# Mutating a nanobody against a phage terminase small subunit

The target is a P27 family phage terminase small subunit. Its binding site combines helices bearing basic and hydrophobic side chains with a proline-rich loop that runs into an acidic tail.

Target sequence: MEEITKWADLKKSSSYKQKRGKIKNSLLRYLDANNAKKEPFTDMVEQYMTLWDTFNQLGIDIARRGVSVNGTHGLKKNDSVPEQQKTNKQMMSILAYLGMNPENLPPPEGDDDDDTI

Starting nanobody: QWQLVESGGGLVQAGGSLRLSCTASGRIFDVDYSGWYRQTAGNEREWVAFISSSGRTYYADSVKGRFTISRDNAKNTVYLQMNSLKPEDTAVYYCARGLDIGGGQLIPLYWGQGTPVTVSS

Structure prediction before any mutation:
């Protein structure tokens, strides 16, 4: 059984709930404006929101453990890294199917654009 | 219903300046970023500049030092000040607004119609 306290705490946080609601409502407004606020498109929005939760959960693990972890034969890649990339690809596929035109991230202006807080 | 209106494009001589404006018309909700993109004929749309909800600005290398993005929240308007224009800056310029979903991914929810900019030598 996974220790869900950290994820459960993030998921219940005011900032996470506000961001999640903002994303979902914006997607539903997009569907409504395109006369598409109906199945199967509303189900795809729910799918997207589930994937977004998974994306953030994997992000918590990567932030905690980093991109490399101890394995039997020395350092290996944290499995959450490739899984987060797959999750992101699925999210972008849903947006494209809904008729959105998602764009690549802007390039960083410097070497440490992450702006670690 | 929701609409971004771009203005300020046109013809200008190399070395000149233009200021593009992007004003939201109607109800625009839940945006975390505003940005400018441009597209030349036969090429993919490329990112030029964006400004986050916190006011951090980012620029493509090709325009850094020449272009400035800013916003006026009272007017619900985002600007692109373009100085020292070059012929290679000739493109259709699009504004966009949308969400920063984290992990460096942006969802453009609202697009302008595009405003053409031509820089002659």
């Amino acid at each position: 059984m996974e220790e869900i306290t950290k994820w459960a705490d993030l998921k219940k946080s005011s900032s996470y709930k506000q961001k999640r609601g903002k994303i979902k409502n914006s997607l539903l407004r997009y569907l409504d404006a395109n006369n598409a606020k109906k199945e199967p498109f509303t189900d795809m929005v729910e799918q997207y929101m589930t994937l977004w939760d998974t994306f953030n959960q994997l992000g918590i693990d990567i932030a905690r453990r980093g991109v490399s972890v101890n394995g039997t034969h020395g350092l290996k890649k944290n499995d959450s890294v490739p899984e987060q990339q797959k999750t992101n690809k699925q999210m972008m596929s849903i947006l494209a199917y809904l008729g959105m035109n998602p764009e690549n991230l802007p390039p960083p202006e410097g070497d440490d654009d992450d702006d670690t807080i | 219903q929701w609409q971004l209106v771009e203005s300020g494009g046109g013809l200008v001589q190399a070395g000149g300046s233009l200021r593009l404006s992007c004003t939201a018309s109607g109800r625009i909700f839940d945006v975390d970023y505003s940005g400018w993109y441009r597209q030349t004929a036969g090429n993919e749309r490329e990112w030029v500049a964006f400004i986050s909800s916190s006011g951090r600005t980012y620029y493509a290398d090709s325009v850094k030092g020449r272009f400035t993005i800013s916003r006026d929240n009272a007017k619900n308007t985002v600007y692109l000040q373009m100085n020292s224009l070059k012929p290679e800056d000739t493109a259709v310029y699009y504004c966009a607004r949308g969400l920063d979903i984290g992990g460096g991914q942006l969802i453009p929810l609202y697009w302008g119609q595009g405003t053409p900019v031509t820089v002659s030598s």

All structures and outcomes here are predicted by a model, and none is measured. Numbering runs sequentially along each chain, without an antibody scheme. Mutations are always in the nanobody. Each variant is built on and compared with the reference, the best design so far.

## 1. F29L+F50K+Y58D+Y59N

F29 in CDR1 rests against target R29, while the CDR2 residues F50, Y58 and Y59 have no lasting contacts. What happens when all four change?

Predicted affinity is lower. The variant has no reliable pose, so contacts cannot show which mutation is responsible.

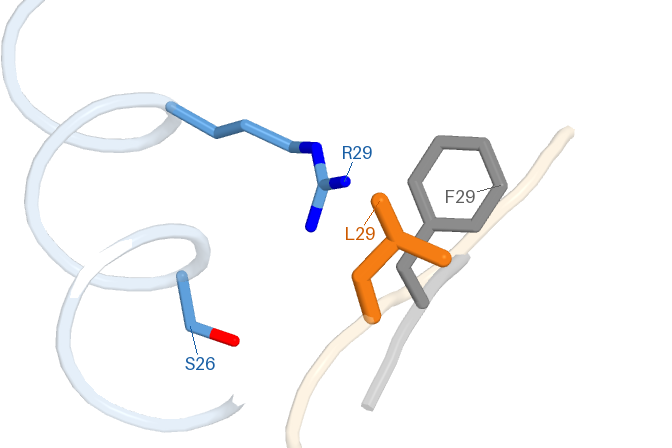
F29L is overlaid on the reference pose, with the old side chain gray, the new one orange and target S26 and R29 blue. Throughout, dashed lines are the polar contacts of just the one model drawn; the description keeps to bonds found in a majority of the models.

## 2. D32N+Y58F+Y59M+D100K

D32 in CDR1 forms salt bridges with target K19 and K22, and D100 in CDR3 has a backbone hydrogen bond with K19. Neither tyrosine has a steady partner. How does this set fare?

It lowers predicted affinity. The pose is uncertain, but a more positive surface plausibly suits the target's lysines poorly.

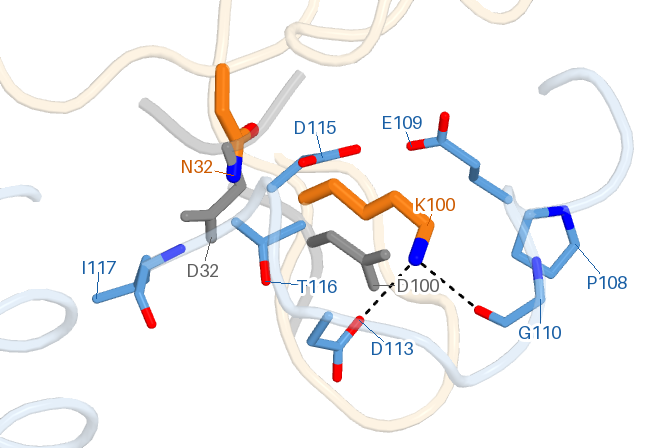
D32N and D100K are shown with target tail residues including E109, D113 and D115.

## 3. F29D+I101L

F29 touches target R29, and I101 in CDR3 lies against target I23 with a backbone hydrogen bond to W52. What follows from replacing both?

Predicted affinity is about the same, and the reference stays. No dependable pose emerges, though the result suggests that the ring at position 29 is dispensable.

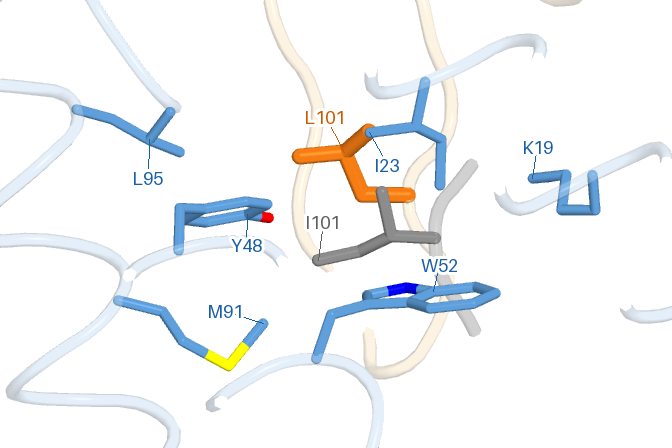
I101L appears with target K19, I23, Y48, W52, M91 and L95.

## 4. G104Y+I107L

In CDR3, G104 grazes target L105 and I107 contacts target L95. What do tyrosine and leucine do here?

They leave predicted affinity essentially unchanged. Y104 forms a backbone-to-backbone hydrogen bond with target L105 and leans on P107, while L107 reaches target L95, M100 and P102. The structure does not explain why these added contacts bring no gain.

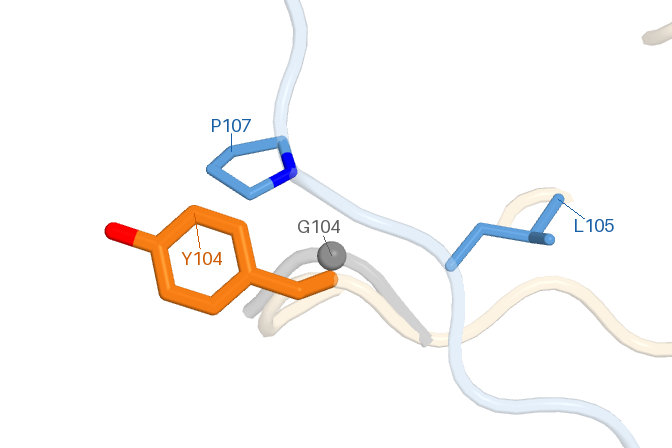
G104Y is drawn beside target L105 and P107.

## 5. T57N+Q105R

T57 in CDR2 has no stable contact, and Q105 in CDR3 sits against target M92. Does changing them matter?

Predicted affinity hardly moves. N57 stays unengaged and R105 lies against target F55. Small gains elsewhere, including nanobody L109 meeting target M100, may offset the loss of I101's hydrogen bond to target W52.

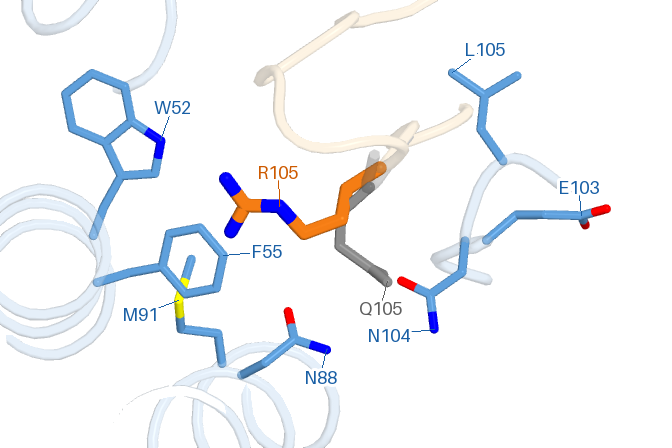
Q105R is shown with target residues including W52, F55 and N88.

## 6. F29W+Y59L+I101M+Q105S

F29 contacts target R29, I101 target I23 and W52, and Q105 target M92, while Y59 has no regular partner. How does this combination compare?

Its predicted affinity is lower. Tryptophan or methionine may fit poorly, but without a trustworthy pose the cause remains open.

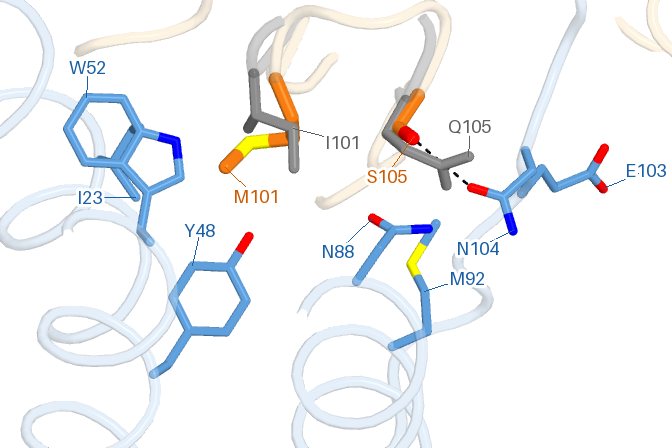
I101M and Q105S appear with target residues including I23, W52 and M92.

## 7. D30K+R56G+Y59F+L99F

D30 in CDR1 touches target K22, hydrogen-bonds to S26 and pairs with R29. R56 in CDR2 brushes target D113, Y59 has no steady contact, and L99 in CDR3 meets target I23. What is the effect of these replacements?

Predicted affinity drops, and the pose is unresolved. A lysine facing target K22 and R29 could be repelled, although the other mutations may contribute.

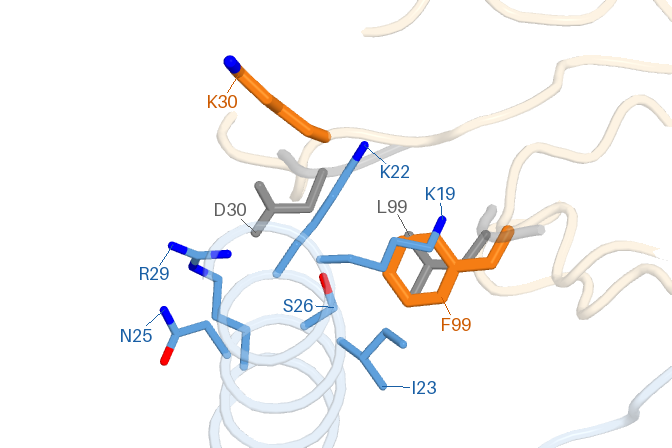
D30K and L99F are overlaid on the reference pose near target K22, I23, S26 and R29.

## 8. D100N+G103E+I107N+P108Y

Along CDR3, D100 bonds to target K19, G103 skims target F55 and L105, I107 meets target L95, and P108 rests on target N101 and P102. How does the loop take these changes?

The result is lower predicted affinity, with no convincing pose. Asparagine may be too polar beside target L95, and losing proline may loosen the loop.

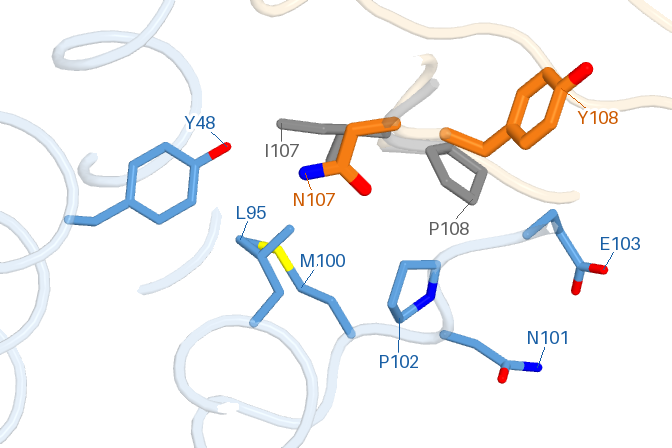
I107N and P108Y are placed on the reference pose by target L95, M100, N101 and P102.

## 9. F29S+D30S+I101L+Q105A

F29 and D30 engage the target helix from K22 to R29, I101 contacts target I23 and W52, and Q105 meets target M92. What comes of mostly smaller side chains?

Affinity is predicted to be lower. The nanobody cannot be placed reliably, but losing D30's salt bridge is a candidate cause, consistent with variant 7.

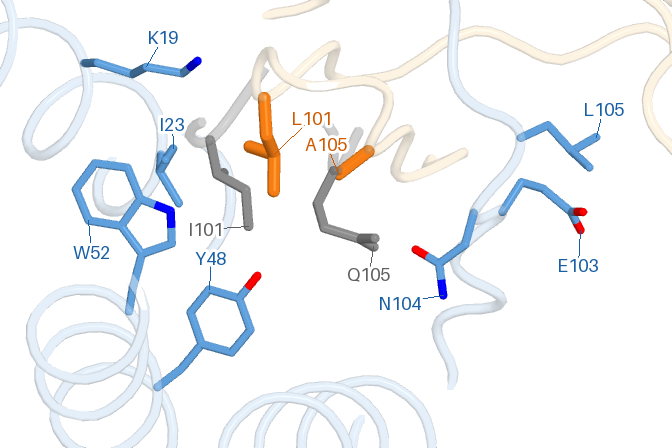
I101L and Q105A are drawn with target residues including I23, W52 and L105.

## 10. D32E+Y59T+D100Q+G102K

D32 pairs with target K19 and K22, D100 bonds to K19, and G102 in CDR3 just reaches target F55. Y59 has no lasting contact. Which way does the prediction go?

Toward lower affinity, with the pose in doubt. Glutamate keeps the charge at position 32, so its extra length or the accompanying mutations could be responsible.

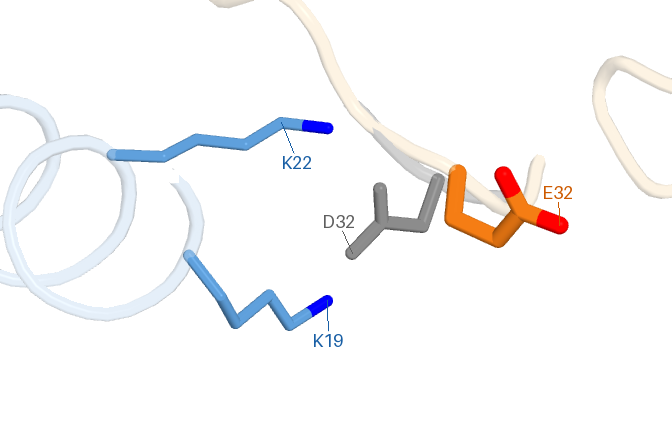
D32E is superimposed on the reference pose beside target K19 and K22.

## 11. V31I+L99I

V31 in CDR1 lightly contacts target K22, and L99 packs against target I23. What do two isoleucines change?

Predicted affinity stays level. I31 still only grazes target K22, and I99 meets target S26. The pose shifts, losing D32's salt bridge to target K19 and nanobody P108's contact with target N101, at no evident net cost.

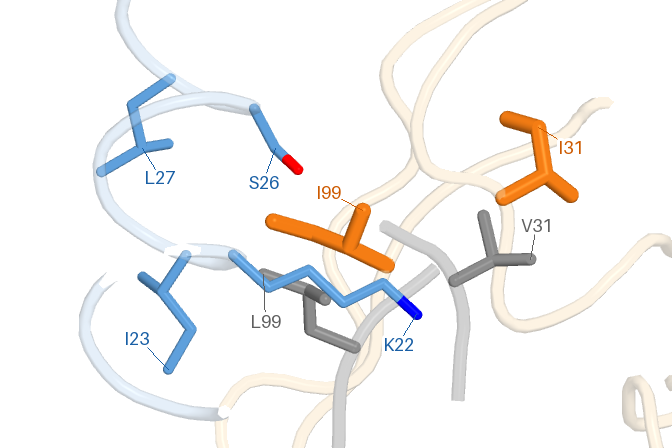
L99I and V31I appear with target K22, I23, S26 and L27.

## 12. D30Y+T57N

D30 engages target K22, S26 and R29, whereas T57 has no steady partner. How do tyrosine and asparagine compare?

They give lower predicted affinity and no reliable pose. Since T57N is tolerated in variant 5, D30Y is the likelier cause, perhaps because it removes an acid from a basic patch.

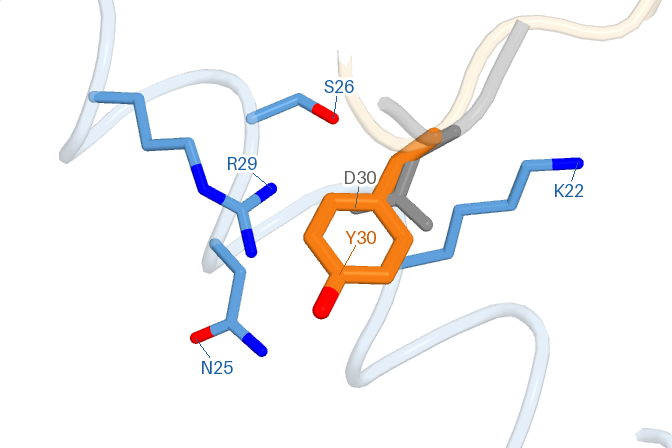
D30Y is laid over the reference pose with target K22, N25, S26 and R29.

## 13. F29D+I101L+G104Y+I107L

F29 touches target R29, I101 target I23 and W52, G104 marginally target L105, and I107 target L95. What happens when variants 3 and 4 are combined?

Predicted affinity is much higher, and this variant becomes the reference. Y104 pairs its backbone with target L105, packs against target L105, P107 and P108, and hydrogen-bonds to target D112. L107 spans target L95, M100 and P102, and L101 retains the isoleucine's contacts. D29 only grazes target R29, and D32 loses its salt bridge to target K22.

Tyrosine plausibly suits this loop because its ring can lie against prolines while its hydroxyl reaches an acid. Neither pair helps alone, however, so the gain appears to depend on their combination.

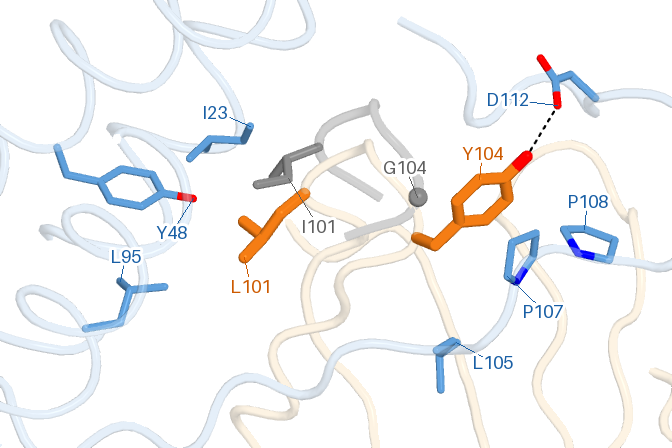
G104Y and I101L are shown with target I23, Y48, L95, L105, P107, P108 and D112.

## 14. Y58F+Y104E

Y58 now contacts target P108 and hydrogen-bonds to D115, while Y104 engages target L105, P107, P108 and D112. What if both tyrosines change?

Predicted affinity is far lower, and no dependable pose remains. Glutamate removes a ring and brings negative charge near the acidic tail, while phenylalanine lacks a hydroxyl. Either could contribute.

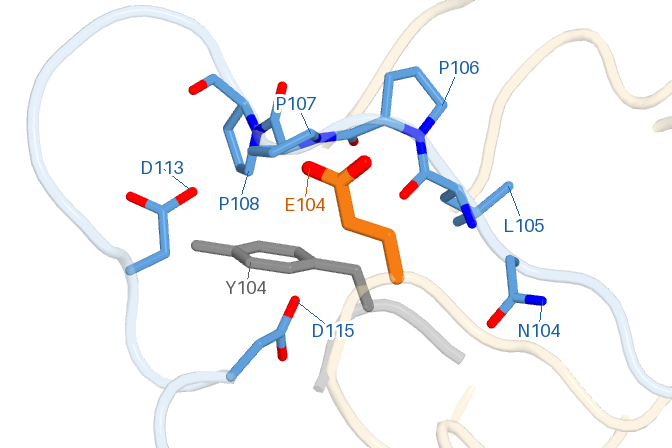
Y104E is overlaid on the reference pose near target L105, P107, P108 and D115.

## 15. F50L+D100S+G103Q+L109E

F50 rests on target L105, D100 bonds to target K19, G103 brushes target F55, and L109 in CDR3 lies against target Y30. Where does this set lead?

To much lower predicted affinity. With the pose uncertain, lost hydrophobic packing at positions 50 and 109 or crowding at 103 are only possibilities.

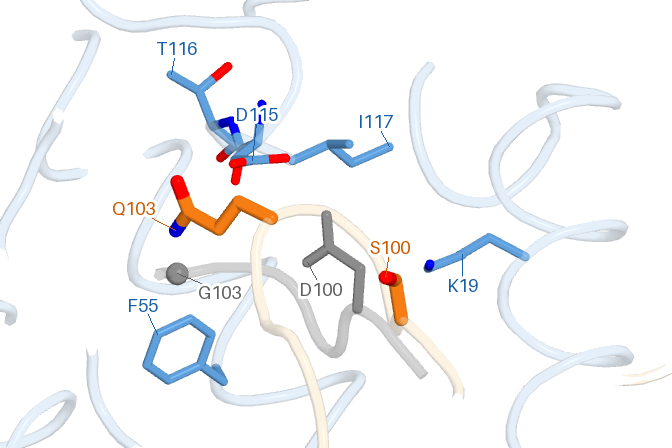
G103Q and D100S are set on the reference pose with target K19, F55, D115, T116 and I117.

## 16. L99I+G102I

L99 contacts target I23 and S26, and G102 scarcely reaches target I117. How does isoleucine fare at both positions?

Predicted affinity is higher, and both mutations enter the reference. I99 keeps the same partners, while I102 packs against target F55. D32 regains its salt bridge to target K22, though L107 leaves target L95. Added hydrophobic packing at 102 is a plausible explanation, but no variant isolates it.

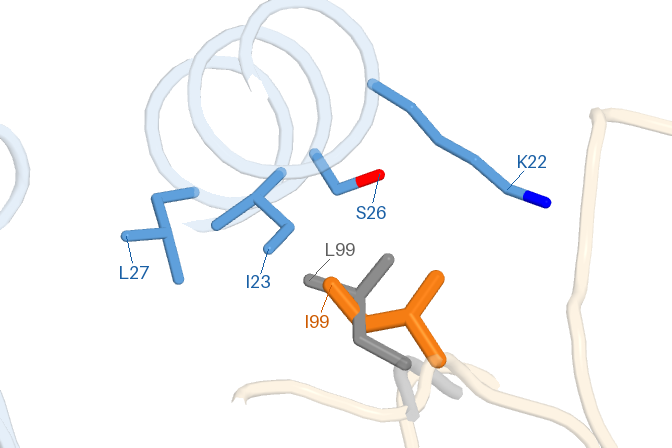
L99I is drawn with target K22, I23, S26 and L27.

## 17. Y33F+S53T+D100Q

Y33 in CDR1 and S53 in CDR2 lack steady contacts, and D100 has its backbone hydrogen bond with target K19. What do these mutations bring?

They raise predicted affinity and are carried forward. Q100 keeps that bond, hydrogen-bonds to the backbone of target D115 and I117, and packs against I117. F33 grazes target I117, and T53 remains unengaged. R56 gains a salt bridge to target D112, and I102 reaches target W52 as L101 loses its hydrogen bond there.

A neutral amide may suit the acidic tail better than aspartate does. Yet D100Q also occurs in variant 10, so any benefit seems to depend on the surrounding mutations.

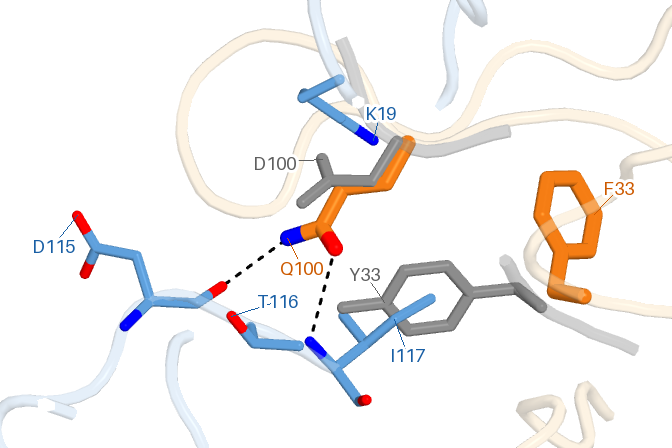
D100Q and Y33F appear with target K19, D115, T116 and I117.

## What this target wants

Variant 17 is the best design overall, with much higher predicted affinity than the start and a confidently modelled interface. It carries F29D+Y33F+S53T+L99I+D100Q+I101L+G102I+G104Y+I107L.

Final nanobody: QWQLVESGGGLVQAGGSLRLSCTASGRIDDVDFSGWYRQTAGNEREWVAFISTSGRTYYADSVKGRFTISRDNAKNTVYLQMNSLKPEDTAVYYCARGIQLIGYQLLPLYWGQGTPVTVSS

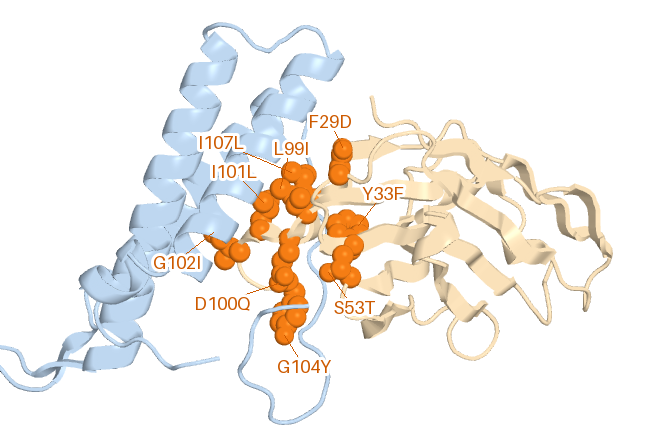
The final complex shows the target in pale blue and the nanobody in pale orange, with mutated side chains as orange spheres.

The predictions favor aspartates at nanobody positions 30 and 32, facing the basic helix around target K19 and K22. In CDR3 they favor aliphatic side chains: I99 and L101 against target I23, I102 against target W52, F55 and M91, and L107 against target M100 through P102.

Along the target's loop and tail, the favored design offers a tyrosine at 104 and an amide at 100. Nanobody Y104 and L106 pair their backbones with target L105 and E103, supported by the aromatic nanobody residues W47, F50 and Y58.

The predictions argue against replacing D30 or D32, placing acids at 104 or 109, or making 107 polar. Every variant that alters Y59 also fares worse, without an explanation from contacts. All these preferences come from grouped mutations, and changes that look neutral separately can raise predicted affinity together.